The target is an ORF6C domain-containing protein from Paenibacillus.

Target sequence: MSSQVVPQDRESLLILIQKKDEQIDSLQKRVICPRKYQDNLQAKGKNHIGKWATLAGESGYTVNRRRAITRMWGDYKKHFGGLRSYRDTLEIHYEDALHWIDAWSMPSYLMDTPTLE

Starting minibinder sequence: SRREARRLRREAFRLARELSAILKVVEAIKEKYGLGSLDDLLFMLQHEAEELAYELERKPDMSAEELREMRRKIRERKREARQVLREVRRKIRQ

Predicted starting complex, target first:
């Protein structure tokens, strides 16, 4: 009894396929972005800070890019559920992450006037 | 060489742990004495320390050259963290 394969009927095979599909889906939801996507997120963030720095410069202000990018990633990590690093972004969230970076607004205190006059 | 890379990697991890420890001391003093003006600077240093540690953890194949650069970055951050610690200690004496 326990050593013999029970003949599989159609219903049992469909249930097994469904369970395998659910396992695959669950694993895919936990996959972090591949290295290339992580690098793209980093470049996206740097470029976004650069756009803000350019805007600030047009008004005579200087952006501390190091502080700005750090604040952005802090907000980012909080938004996506308290990530340890943006590199832990789930692949399923990648497009949302790109849009979030585009929508991030630099707080005014990061557009300080470091120029002594 | 691979032996040099392994040595450099152990040193980089040690330095990263030391950096983290300094920042934890700074954070504890800042919290105890309500030094909110340092929140943004401490947040920045903590973020950078974590990113360096993350890179070491997630890239076991780093070359000796890459590890020398990591060591340089961590040492620079340690210097900055020590400067912040001095600033914090100065403020609590005022």

All structures and binding outcomes here are computed predictions, not laboratory measurements.

When E50→D + E80→I is introduced into the starting design, predicted binding declines sharply. Both binder glutamates form salt bridges, E50 on helix 2 with target R84 and E80 on helix 3 with target R66. Aspartate shortens the reach of one and isoleucine removes the charge of the other. Either could matter, but the candidate has no reliable pose to show which.

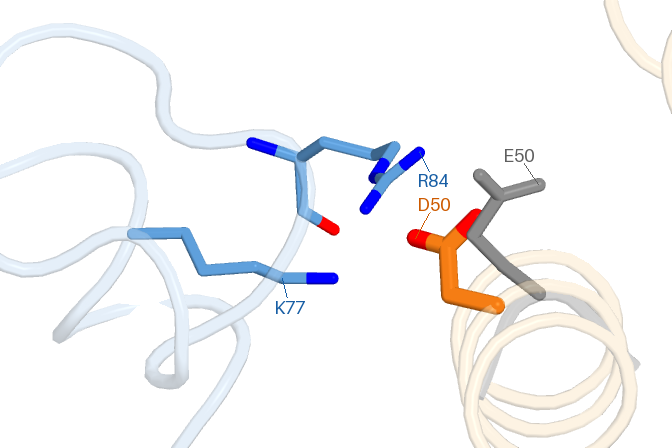
E50→D beside target K77 and R84, with the old side chain gray, the new one orange and target residues blue. Dashes in these pictures mark polar contacts in a single prediction; the text goes by what most predictions agree on, which may be fewer bonds.

With L41→W + H47→D, modelled binding comes out weaker than for the current lead, still the starting design. On helix 2, H47 rests against target T70 and W73 and hydrogen-bonds to target K77, while L41 only grazes target R67. The new placement is uncertain; losing the histidine ring or adding a bulky tryptophan may spoil the fit.

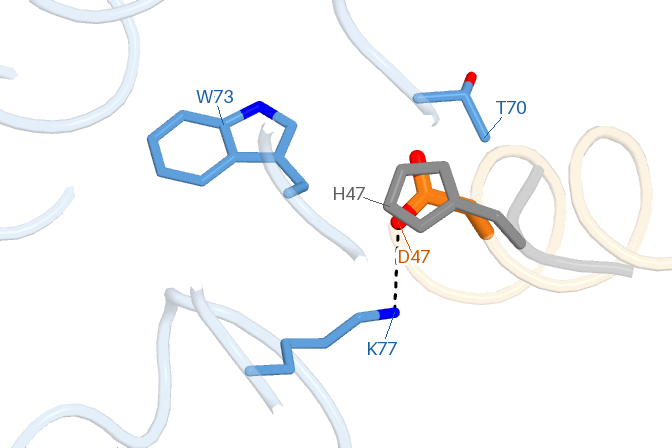
H47→D with target T70, W73 and K77.

The E48→R + E51→Q candidate looks like a far worse binder than the current lead in the prediction. These helix 2 glutamates pair with target R66 and R87, respectively. The changes put a positive charge beside the first arginine and neutralize the partner of the second, which plausibly explains why no dependable pose emerges.

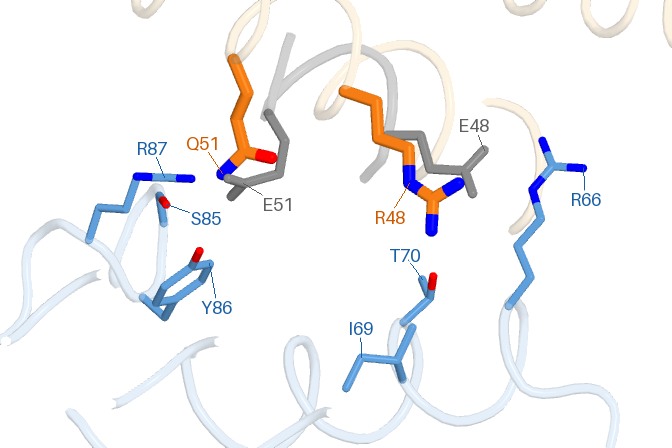
E48→R + E51→Q laid onto the earlier pose, with target R66, I69, T70, S85, Y86 and R87.

When L38→E + F43→L is introduced, predicted binding improves, and this candidate becomes the current lead. Binder loop position 38, previously without a steady partner, gains a salt bridge to target K78. On helix 2, F43 lies against target T70, R71 and G74, whereas the smaller leucine just brushes T70. The binder also shifts, and its Y54 gains a hydrogen bond to target D39. The benefit could come from the added acid, the repositioning or both.

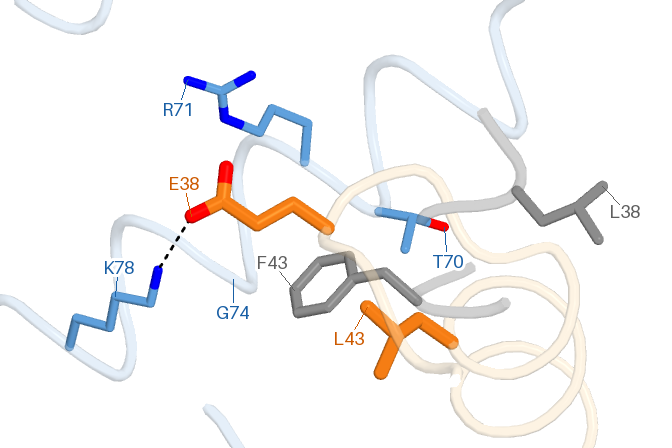
L38→E + F43→L with target T70, R71, G74 and K78.

With binder changes D39→E + R58→S, computed binding comes out much weaker than for the current lead. The binder's loop residue D39 packs against and hydrogen-bonds to target Y109, while its R58 on helix 2 bridges to target D39 despite lying near the like-charged target R35. A longer acid may disturb the loop contact, and serine cannot keep the bridge, but the pose is too uncertain to tell.

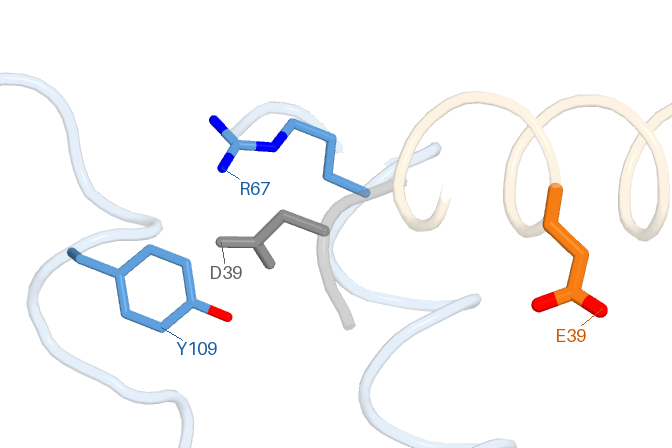
Binder D39→E laid onto the earlier pose, with target R67 and Y109.

The Y54→M + R58→K candidate is predicted to be a far poorer binder than the current lead. Binder Y54, on helix 2, lies against target R87 and hydrogen-bonds to it and to target D39. Methionine has neither ring nor hydroxyl, and lysine keeps the charge at 58 with different geometry. No clear pose results, though the missing tyrosine is a reasonable suspect.

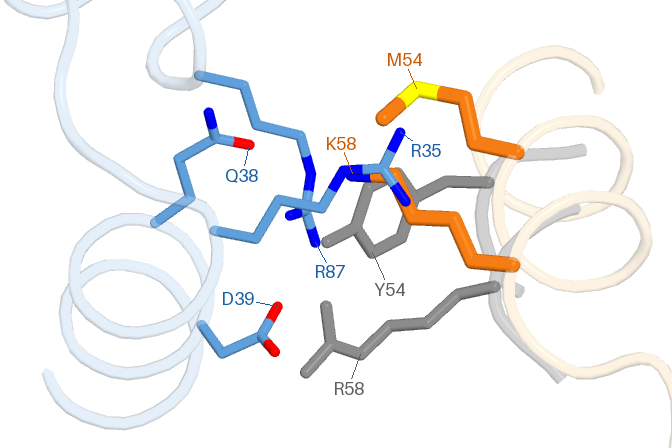
Y54→M + R58→K laid onto the earlier pose, with target R35, Q38, D39 and R87.

When S37→E + K73→E is introduced, modelled binding improves, and both changes are carried forward. Neither binder position, 37 in the loop or 73 on helix 3, touches the target consistently before or after, so contacts do not explain the gain. A more negative binder may simply suit this arginine-rich surface.

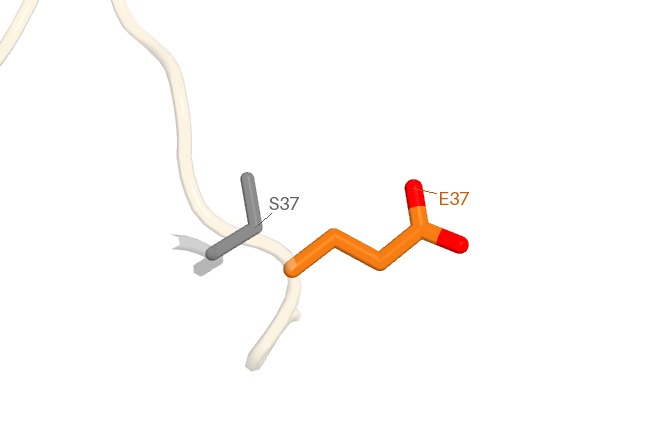
S37→E, with the old binder laid onto the new pose and no target residue close enough to draw.

With M44→R + R58→E, predicted binding comes out far weaker than for the current lead. Binder M44, on helix 2, nestles against target R66, R67 and T70, where an arginine would probably be repelled. Binder R58 now leans on target R35, so glutamate there might seem attractive, but the pair yields no trustworthy pose and their effects cannot be separated.

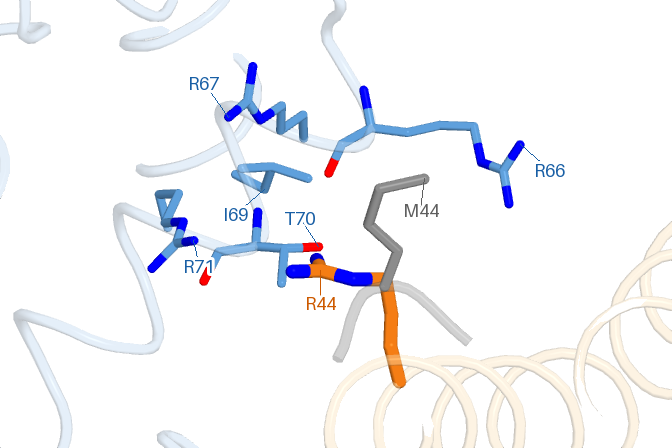
M44→R laid onto the earlier pose, with target R66, R67, I69, T70 and R71.

The E51→D + Y54→F candidate looks like a worse binder than the current lead when modelled. Aspartate keeps the hydrogen bonds to target Q42 and Y86 and the bridge to target R87, but no longer packs against Y86. Phenylalanine stays against R87 but loses the hydrogen bonds to it and to target D39. Binder E50 gains a hydrogen bond to target S85, apparently too little to offset the shorter acid and missing hydroxyl.

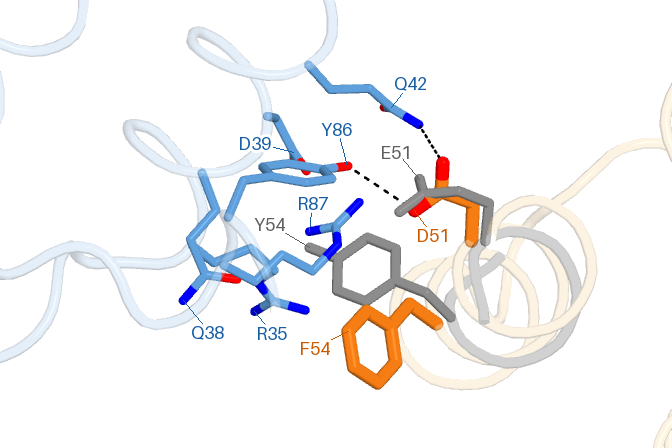
E51→D + Y54→F with target R35, Q38, D39, Q42, Y86 and R87.

When E55→Q + R77→K is introduced into the current lead, computed binding declines. Position 55 on helix 2 loses a glancing contact with target Q42, and lysine at 77 on helix 3 still leaves a positive charge near target R66. Binder E48 also stops packing against R66, an indirect loss that may contribute, as may the reduced negative charge.

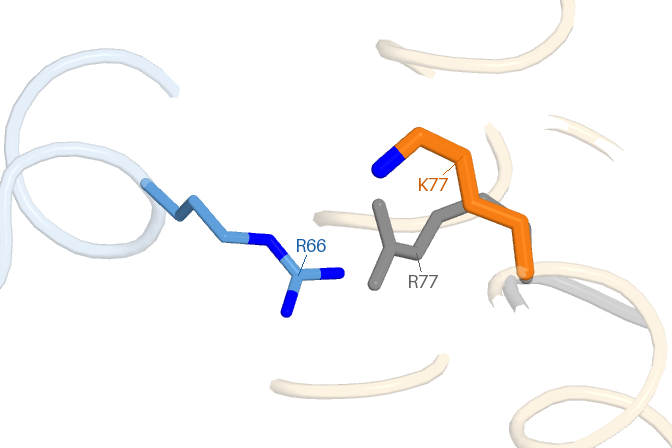
R77→K with target R66.

With L41→F + E80→H, binding is expected to be much weaker than for the current lead. Binder L41 now skims target R66, and binder E80 forms a salt bridge with it. A larger ring could crowd that arginine, and histidine offers it no negative charge, although the candidate cannot be placed reliably.

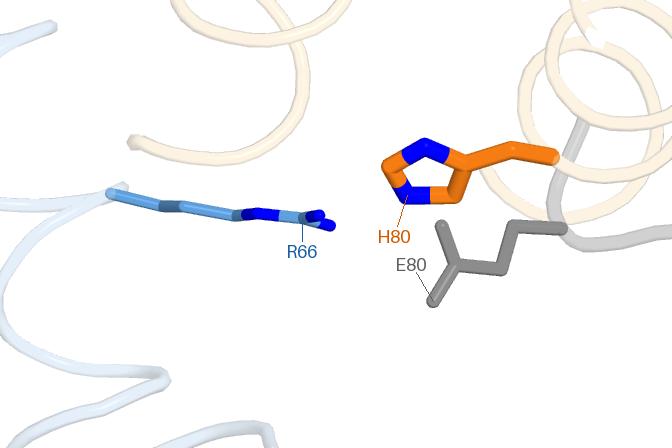
E80→H with target R66.

The E48→A + E51→K candidate is modelled as a far worse binder than the current lead. Alanine removes an acid from target R66, while lysine reverses the charge facing target R87 at a position that also hydrogen-bonds to target Q42 and Y86. No settled pose appears, consistent with these arginines needing acidic partners.

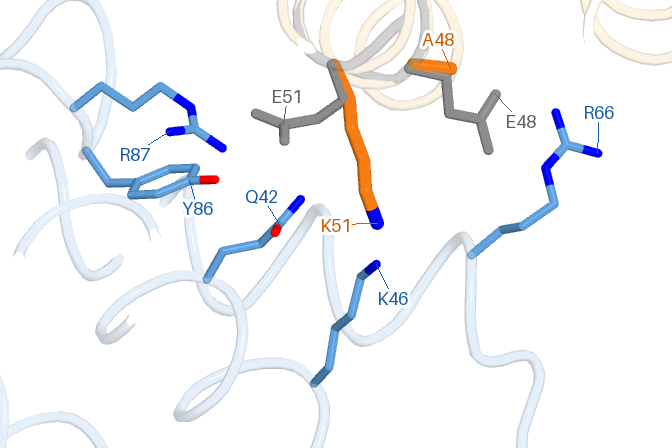
E48→A + E51→K laid onto the earlier pose, with target Q42, K46, R66, Y86 and R87.

When E51→L + R58→H is introduced into the current lead, predicted binding falls steeply. Leucine cannot reproduce the polar bonds from binder E51 to target Q42, Y86 and R87, and histidine replaces the arginine resting on target R35. The pose is unresolved, but the result fits the other losses involving E51.

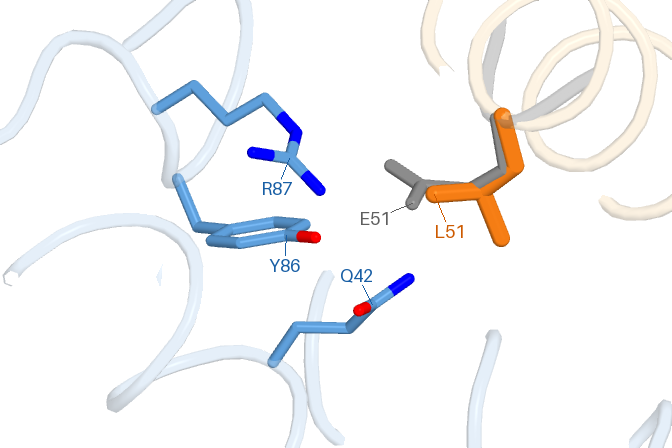
E51→L laid onto the earlier pose, with target Q42, Y86 and R87.

With M44→L + E80→P, computed binding comes out far weaker than for the current lead. Branched leucine may fit against target R66, R67 and T70 less well than flexible methionine. Proline removes a bridge to R66 and may distort helix 3. Without a credible pose, both remain possibilities.

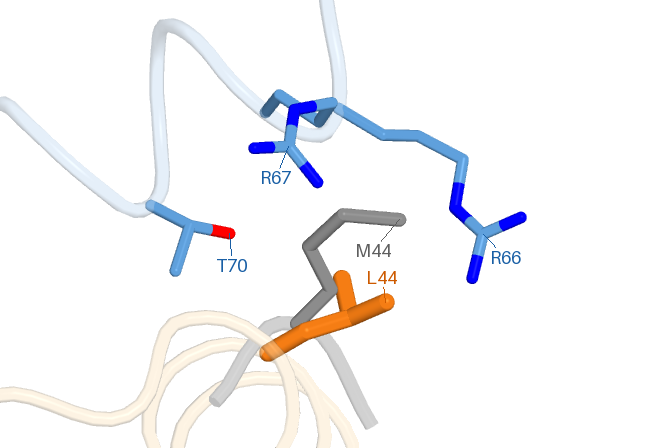
M44→L with target R66, R67 and T70.

The G36→Y + R58→S candidate looks like a better binder than the current lead in the prediction, and replaces it. Binder loop position 36 has no lasting target contact either way. Serine at 58 only grazes target R35, plausibly relieving repulsion between two arginines, though its contribution is not isolated. The earlier loss with R58→S may therefore reflect the accompanying D39→E, or the salt bridge that R58 makes in that earlier lead.

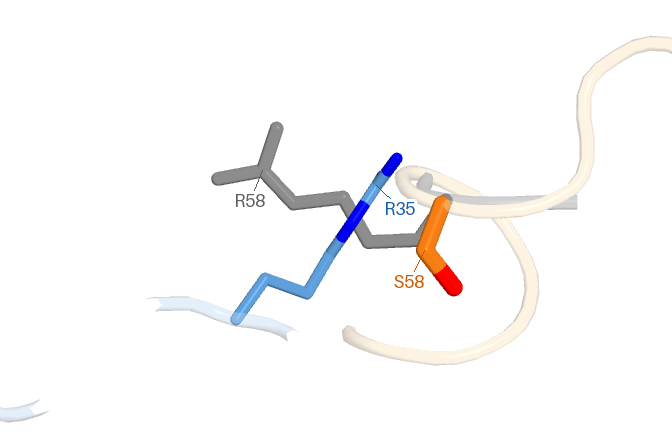
R58→S with target R35.

When L45→F + E51→A is introduced into the current lead, modelled binding drops heavily. Alanine cannot maintain the bonds to target Q42, Y86 and R87, and phenylalanine adds bulk on helix 2 where L45 lightly touches target R66. The placement is uncertain, but losing E51 is again a likely contributor.

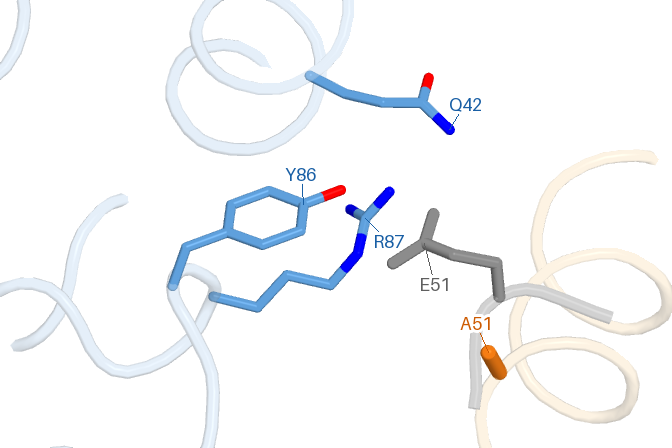
E51→A laid onto the earlier pose, with target Q42, Y86 and R87.

The best design overall carries G36→Y + S37→E + L38→E + F43→L + R58→S + K73→E. It has a confidently modelled interface and is predicted to bind far better than the start.

Final sequence: SRREARRLRREAFRLARELSAILKVVEAIKEKYGLYEEDDLLLMLQHEAEELAYELESKPDMSAEELREMRREIRERKREARQVLREVRRKIRQ

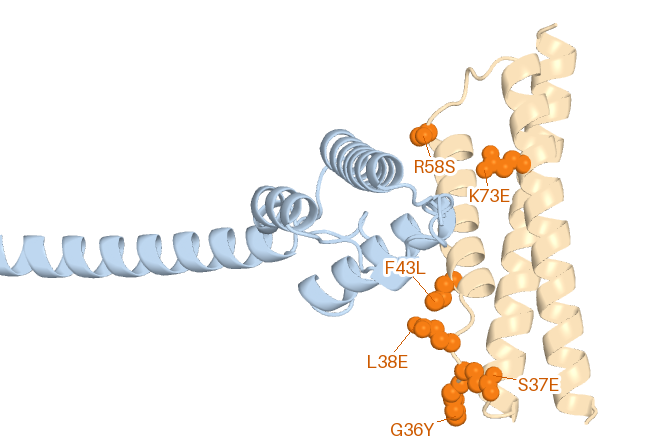
The final complex, with the target pale blue, the binder pale orange and side chains that differ from the start as orange spheres.

The predictions favor a binder that meets this target's arginines with acids, chiefly along helix 2. In the final design, binder E38 pairs with target R71, D40 with target R67 and R71, and E48 and E80 with target R66. Binder position 51 favors a full-length glutamate reaching target Q42, Y86 and R87, and position 54 a tyrosine, which packs against target R35 and R87 and hydrogen-bonds to target D39 and R87. Among the acids, a flexible methionine at 44 fits against target R66, R67 and T70, and a histidine ring at 47 against target W73. Smaller side chains at binder positions 43 and 58 and extra negative charge accompany the gains.

The predictions disfavor positive charge at binder positions 44, 48 or 51, shortened or missing interface acids, loss of the Y54 hydroxyl, and aromatic bulk at 41 or 45. Because every change comes paired with another, each single-position preference remains an inference.